Engineer: The target is a YbjN domain-containing protein from Haliscomenobacter, possibly just one domain of it.

Target sequence: MENTQNPSHPADVQYNKVVEMVHCYAESVGLDRHTVYNAEKLYWTWTKGSATIQIVIHKLNYDNGTRRDFIRIFAPIMDVPATNQLLGFYRRLLELNDEKFGIKFTLLPNANKVWATFERDIKGIDFNELSTFISDFEHWADTMDDQLKGQFPNLN

Starting minibinder sequence: ESREAKNKRLSQKIIDGTVDSDEYFEFMMSVLKDYSEEDVEKILEKIKDKELKEKLTKFWKNVRKIREQARKSKKGGGKKQ

Folding the sequences together gives this model.
Amino acid sequence: MENTQNPSHPADVQYNKVVEMVHCYAESVGLDRHTVYNAEKLYWTWTKGSATIQIVIHKLNYDNGTRRDFIRIFAPIMDVPATNQLLGFYRRLLELNDEKFGIKFTLLPNANKVWATFERDIKGIDFNELSTFISDFEHWADTMDDQLKGQFPNLN
Amino acid sequence: ESREAKNKRLSQKIIDGTVDSDEYFEFMMSVLKDYSEEDVEKILEKIKDKELKEKLTKFWKNVRKIREQARKSKKGGGKKQ
């Protein structure tokens, strides 16, 4: 069971299981957990083809002692292109958000860059679910930059 | 307790259907780290509880799918990070 220096919150049981599951997923795809995990800042990062995948588990503490933990998977996709079809580009992102489950394309405030994200409460997640979420996200993050760049090339 | 002794104890509890939820989780993680495909399949065949057998078989199918996809995505001479 868990051996921490401080009394554990009950949600730490699932948190630590999900941490181990992400490590095991990384190893299953041939990565080294010590290379891809930053234990100081508590996140993973690795590449899948052209995509740089980042994973974090946020611990959200509420005043009533309730805690909800969320896994977040995210990757930068591309710069917003210099195109005369910018409304079409944004429409395409909205269409992709409808077509693809398990990934969302966003524009961050103050950023001229499209990001892909996925977030879920980790309560009750097992390895099959987690591995599906990560692998589906990886696939779309890897493939969508070329597809979007092909449809909306930069105008010089 | 050594890791080999723990794995043997957990696999027997899986076969007998006497695992709790923590032991079930530990066994699944050990499958990912410590077992050959042949050994996993031998254990799966021996599981007495039909429901547990179906659940672990689904888990194992998923693991094999992940590993196969990782093999296909590697280029010649690919490197792990």

Analyst: Every structure and every effect on binding here is a computational prediction, not a measurement.

Engineer: What is the impact of M28Q+K42E on binding strength?

Analyst: Predicted binding strength increases greatly, and this becomes the working design. Neither position, in the binder's second and third helices, touches the target steadily before or after. Elsewhere, binder Lys58 gains a backbone hydrogen bond to target Asn128. The effect may be indirect, and the contacts don't show which replacement matters.

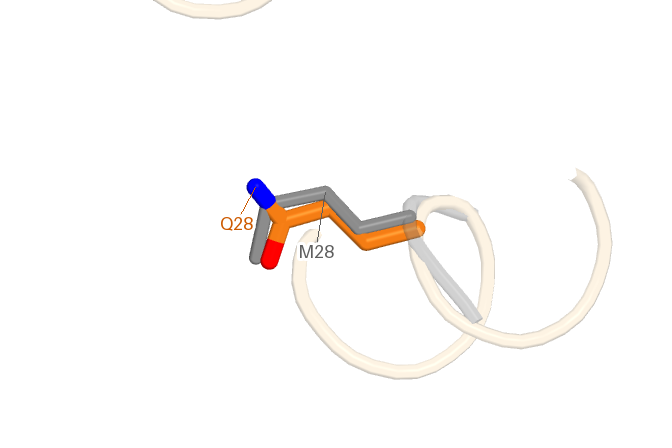
M28Q, with no target residue near enough to draw; close-ups show old side chains in gray, new ones in orange and target residues in blue. Only one of the repeated predictions is pictured each time, with dashes for its possible hydrogen bonds; a bond that most other predictions lack is treated as absent in the text.

Engineer: Say we engineer M29V+K33R into the second helix. Gain, loss, or no real change?

Analyst: A predicted gain, so both are carried forward. The smaller binder Val29 still rests against target Glu20 and Cys24 but gives up Met21. Binder Arg33 stays against Cys24 and near the like-charged target Arg33, while its salt bridge moves from Glu20 to Glu27. Binder Val63 also picks up target Phe127. The new charge pairing or the repacking could be responsible.

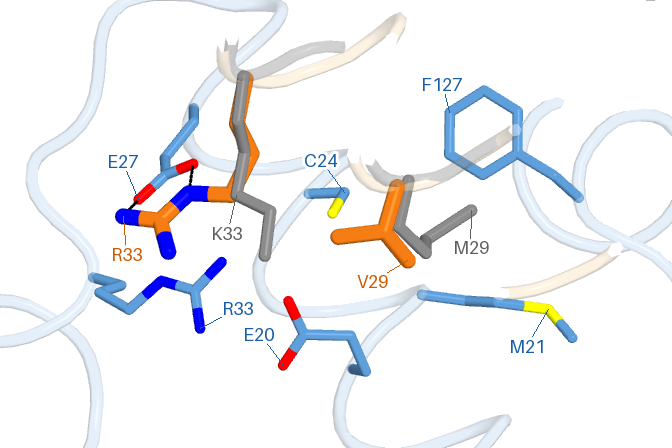
M29V+K33R with target Glu20, Met21, Cys24, Glu27, Arg33 and Phe127.

Engineer: Would N62Q+A70E strengthen the binder's grip?

Analyst: No, the predicted grip weakens sharply, with no reliable binding pose. In the working design's fourth helix, Asn62 hydrogen-bonds to target Asn128 and Ser131, and Ala70 sits against target Val29. Glutamine may be too long for those bonds, or glutamate may suit that nonpolar neighbour poorly.

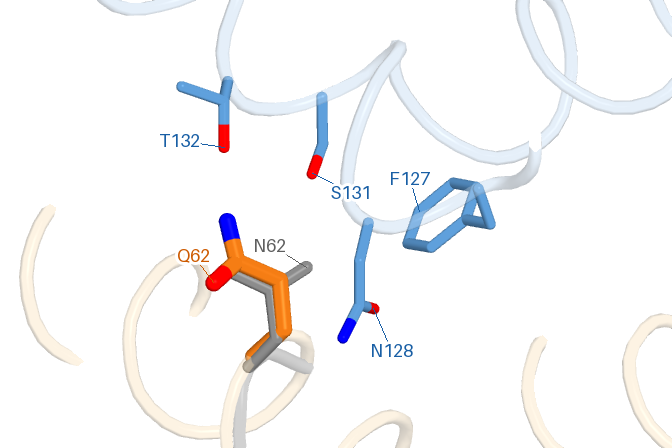
N62Q overlaid on the earlier pose, with target Phe127, Asn128, Ser131 and Thr132.

Engineer: How does F25M+K58S affect binding strength?

Analyst: Predicted strength falls steeply, and the binder can't be placed confidently. Binder Phe25 lies across target Lys17, Glu20 and Met21, a surface that flexible methionine may cover less well than a flat ring. Binder Lys58's bond to target Asn128 involves backbone, so the cost of serine is harder to judge.

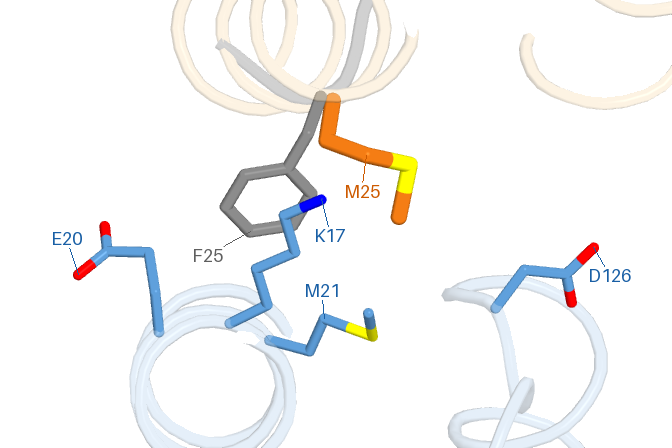
F25M overlaid on the earlier pose, with target Lys17, Glu20, Met21 and Asp126.

Engineer: Suppose we make L32D+K80L. Gain, loss, or neither?

Analyst: A large predicted loss, with no dependable pose. Binder Leu32 nestles against target Cys24 and Phe127, whereas Lys80, in the binder's tail, has no lasting contact. Burying aspartate's charge in that hydrophobic patch is the likelier problem, though it isn't tested alone.

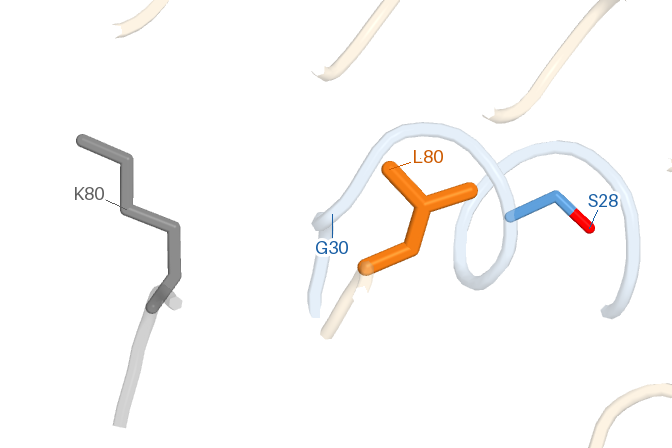
K80L overlaid on the earlier pose, with target Ser28 and Gly30.

Engineer: Would R33K+R67M tighten the grip?

Analyst: No, the modelled grip is far weaker and the pose uncertain. The variant removes binder Arg33, which pairs with target Glu27, and binder Arg67, which only grazes target Ser28. Lysine served at position 33 earlier, alongside Met29, so it may be less suitable beside valine, or Arg67 may matter more than its contact suggests.

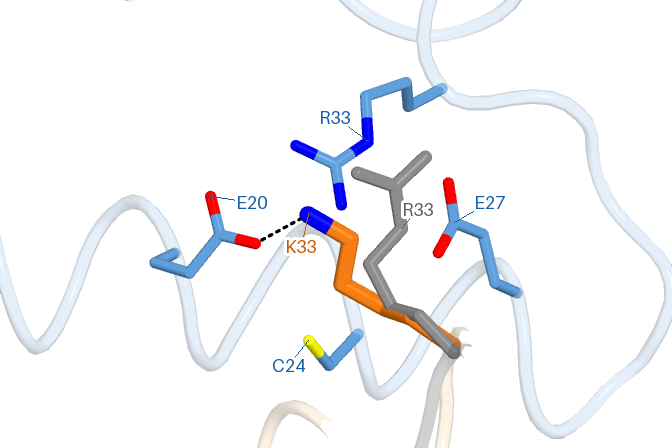
R33K with target Glu20, Cys24, Glu27 and Arg33.

Engineer: What does E26A+Y35F do to binding strength?

Analyst: Predicted strength increases, and both join the working design. Binder position 26, in the second helix, and position 35, in the following loop, have no stable target contact either way. Alanine favors helices and phenylalanine drops a hydroxyl, which might help the binder's own fold, but the contacts don't explain the gain.

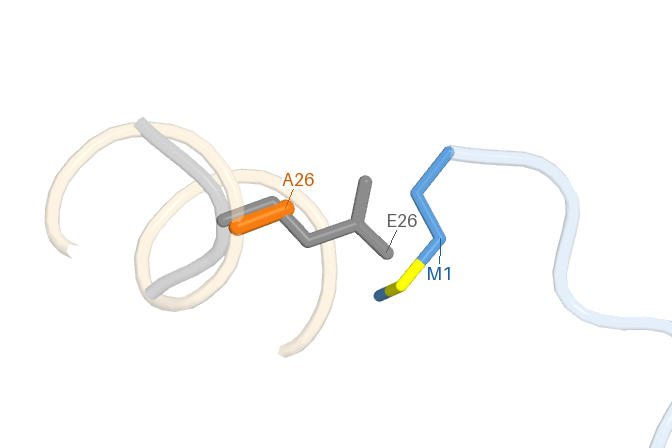
E26A with target Met1.

Engineer: Say we introduce F25M+A70E. Gain, loss, or no real change?

Analyst: A heavy predicted loss, without a trustworthy pose. The binder gives up both its ring against target Lys17, Glu20 and Met21 and its small side chain against target Val29. Each replacement has now appeared in two losing variants, but never alone, so both remain suspects.

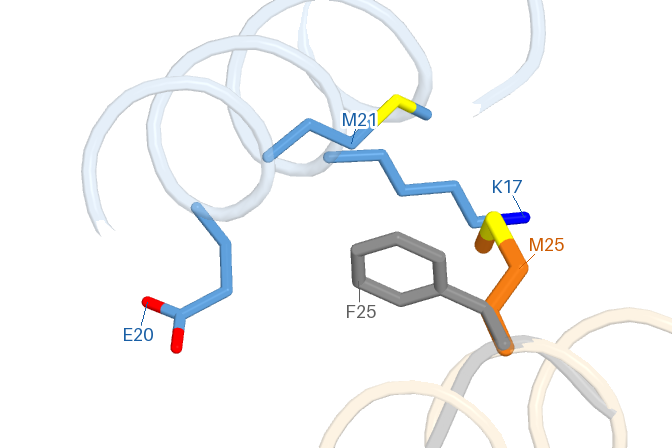
F25M overlaid on the earlier pose, with target Lys17, Glu20 and Met21.

Engineer: Would V29K+F59Y improve the hold on the target?

Analyst: No, the predicted hold weakens greatly, and no clear pose emerges. Binder Val29 contacts target Glu20 and Cys24, and binder Phe59, in the fourth helix, meets target Phe127. Lysine could in principle pair with Glu20, but it brings charge beside Cys24, while tyrosine adds a hydroxyl near the aromatic contact. Either could disrupt the nonpolar packing.

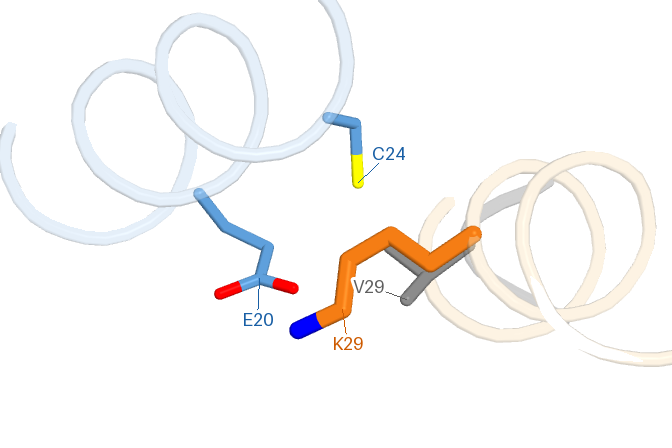
V29K overlaid on the earlier pose, with target Glu20 and Cys24.

Engineer: What is the effect of E23K+N62D on binding strength?

Analyst: Predicted strength drops a long way, and the binder docks differently. Binder position 23 has no steady contact with either side chain. Asn62 bonded to target Asn128 and Ser131, but Asp62 forms a salt bridge with target Lys17 instead. Aspartate lacks the amide's hydrogen-bond donor, which may undo the original arrangement. A new salt bridge need not mean a better interface.

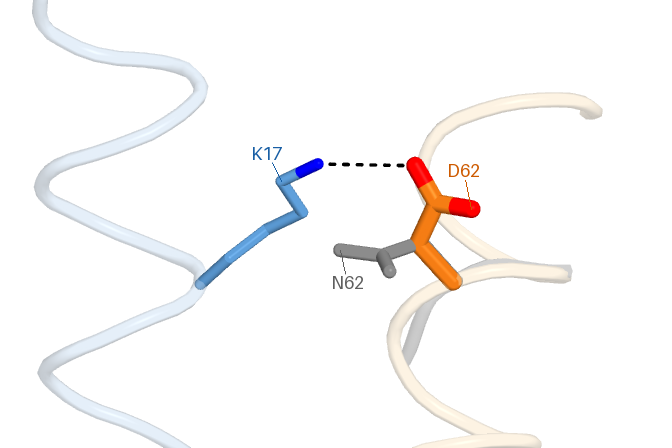
N62D with target Lys17, the earlier binder overlaid on the variant's pose.

Engineer: Suppose we put in S21R+D22R. Gain, loss, or neither?

Analyst: A large predicted loss, with the placement unresolved. Early in the binder's second helix, Ser21 brushes target Lys17 and Asp22 forms a salt bridge with it. Two arginines remove that pairing and put positive charge beside a lysine, so repulsion is a plausible cause.

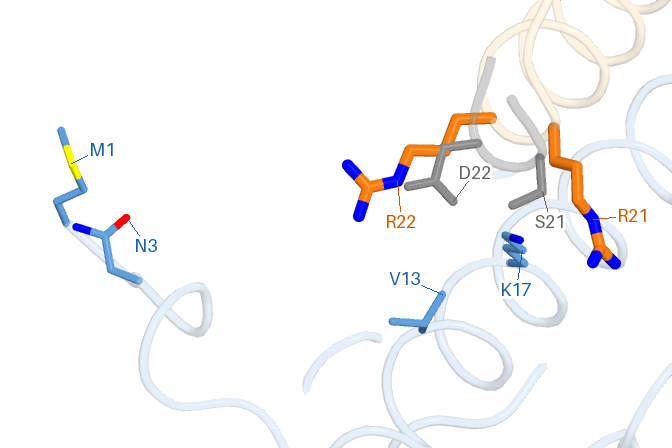
S21R+D22R with target Met1, Asn3, Val13 and Lys17.

Engineer: Would V29T+R33N give a stronger grip?

Analyst: No, the computed grip is much weaker, and no pose is convincing. Threonine keeps binder Val29's shape but puts a hydroxyl beside target Cys24. Asparagine is shorter than binder Arg33 and neutral, so it cannot keep the salt bridge to target Glu27. Both changes could contribute.

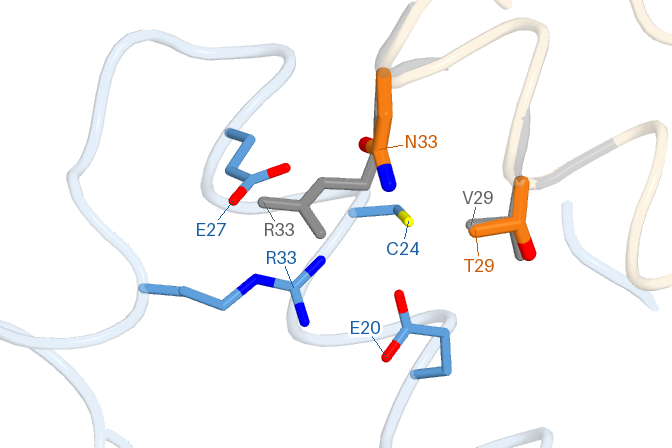
V29T+R33N overlaid on the earlier pose, with target Glu20, Cys24, Glu27 and Arg33.

Engineer: How does binding strength respond to D22Y+I66L?

Analyst: Predicted strength decreases, though less drastically. Binder Tyr22 leans on target Lys17 without aspartate's salt bridge. In the fourth helix, Leu66 keeps isoleucine's contacts with target Tyr25 and Phe127 but trades Ser28 for Ser131. The missing charge pair or the altered branching could explain the decline.

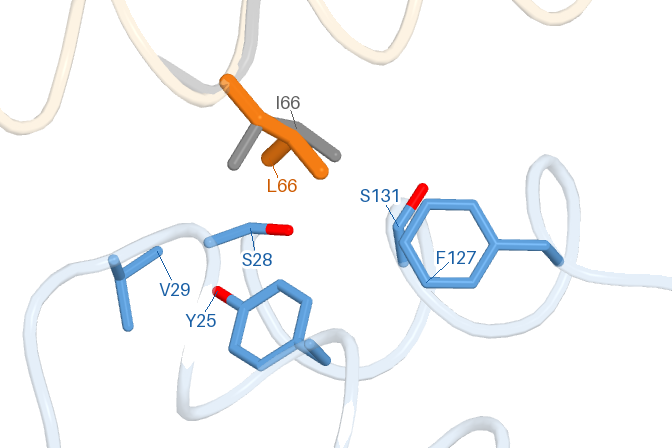
I66L with target Tyr25, Ser28, Val29, Phe127 and Ser131.

Engineer: Say we engineer in A26E+R33K. Gain, loss, or no real change?

Analyst: A large predicted loss, although both restore starting residues. Binder Glu26 has no regular target contact. Binder Lys33 loses arginine's salt bridge to target Glu27 and its packing against target Cys24 and Arg33, leaving only the like charge of that arginine nearby. This suggests the binder's arginine offsets an unfavorable neighbour better here, though Glu26 may share the blame.

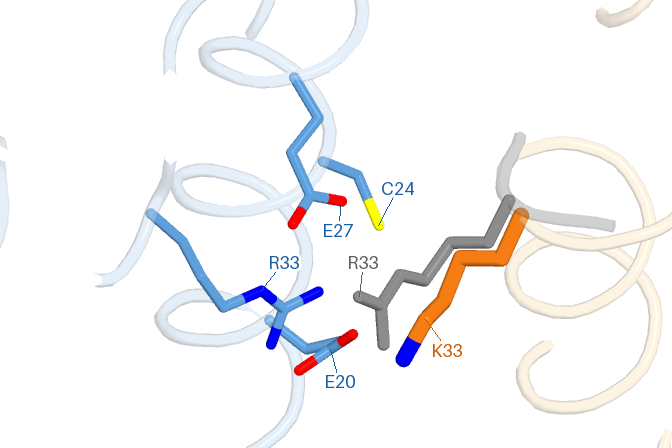
R33K with target Glu20, Cys24, Glu27 and Arg33.

Engineer: Would K6N+R33E strengthen the grip?

Analyst: No, the predicted grip is far weaker, with no credible pose. Lys6, in the binder's first helix, has no steady target contact. Glutamate at binder position 33 might attract target Arg33, but it also faces target Glu27, with Glu20 nearby. Those acids probably count for more.

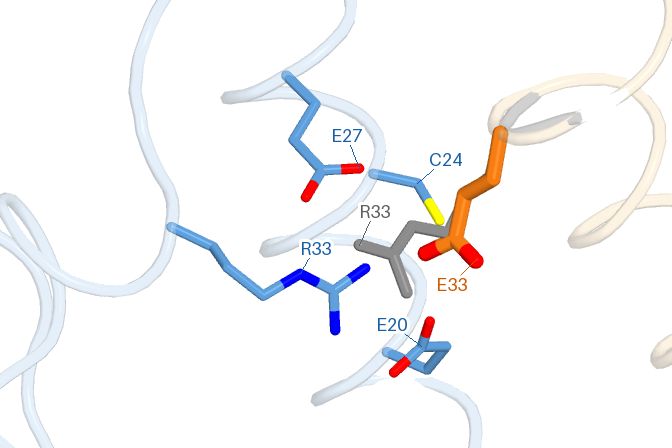
R33E overlaid on the earlier pose, with target Glu20, Cys24, Glu27 and Arg33.

Engineer: What is the impact of F25G+A26E on binding strength?

Analyst: Predicted strength decreases greatly, and the pose becomes unreliable. Glycine removes the whole side chain covering target Lys17, Glu20 and Met21, and can loosen the binder's helix. Earlier working designs carried Glu26 and still docked, so losing binder Phe25 is the likelier cause.

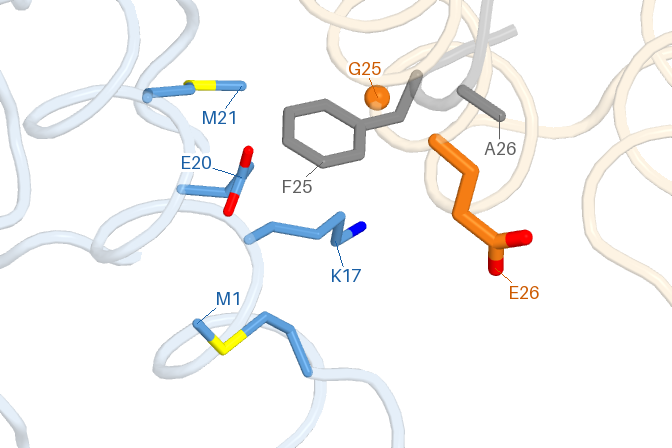
F25G+A26E with target Met1, Lys17, Glu20 and Met21.

Engineer: Suppose we try A26K+F59E. Gain, loss, or neither?

Analyst: A large predicted loss, with no well-defined pose. Binder Ala26 has no steady target contact to lose, but binder Phe59 rests on target Phe127. Exchanging that ring for a charge probably spoils the hydrophobic patch, although the lysine's effect can't be separated.

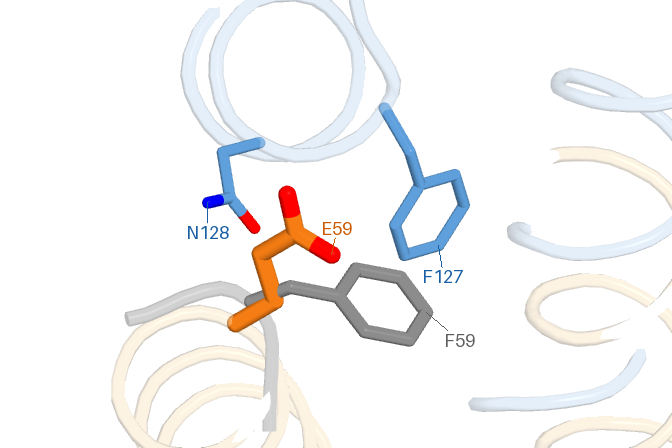
F59E with target Phe127 and Asn128.

Engineer: Which design comes out best overall?

Analyst: The one carrying M28Q+K42E, M29V+K33R and E26A+Y35F. Its predicted binding is far better than the start's, and its modelled interface is confident.

Final sequence: ESREAKNKRLSQKIIDGTVDSDEYFAFQVSVLRDFSEEDVEEILEKIKDKELKEKLTKFWKNVRKIREQARKSKKGGGKKQ

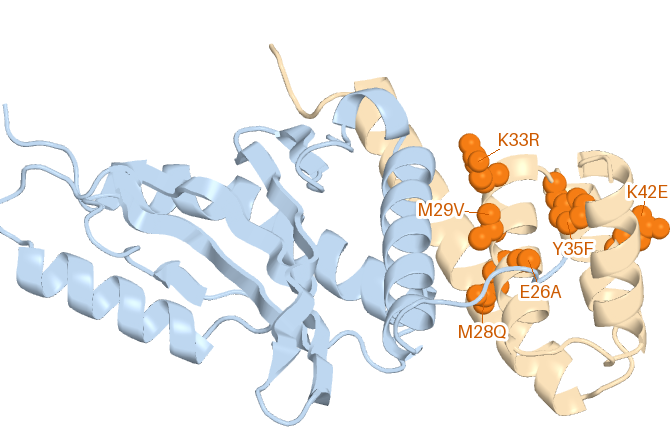
The final complex, with the target pale blue, the binder pale orange and side chains that differ from the start as orange spheres.

Engineer: So what does this target want from a binder?

Analyst: The predictions favor nonpolar side chains from the binder's second and fourth helices over the target's helical face. Binder Leu32, Phe59, Val63 and Ile66 gather around target Phe127, with Ile66 also reaching Tyr25 and Ser28. Binder Val29 and Leu32 cover target Cys24, the ring of binder Phe25 spans target Lys17, Glu20 and Met21, and the small binder Ala70 meets target Val29.

Around that patch, they favor matched polar partners: an acid at binder position 22 for target Lys17, arginine at 33 for target Glu27, and asparagine at 62 for target Asn128 and Ser131, supported by binder Lys58's backbone bond to Asn128.

They disfavor charged or polar groups in the hydrophobic patch, positive charge facing target Lys17, loss of the binder's Phe25 ring, and even close substitutes for its Arg33 or Asn62. Positions without target contacts can matter too. Since every variant pairs two replacements, these preferences at single positions remain inferences.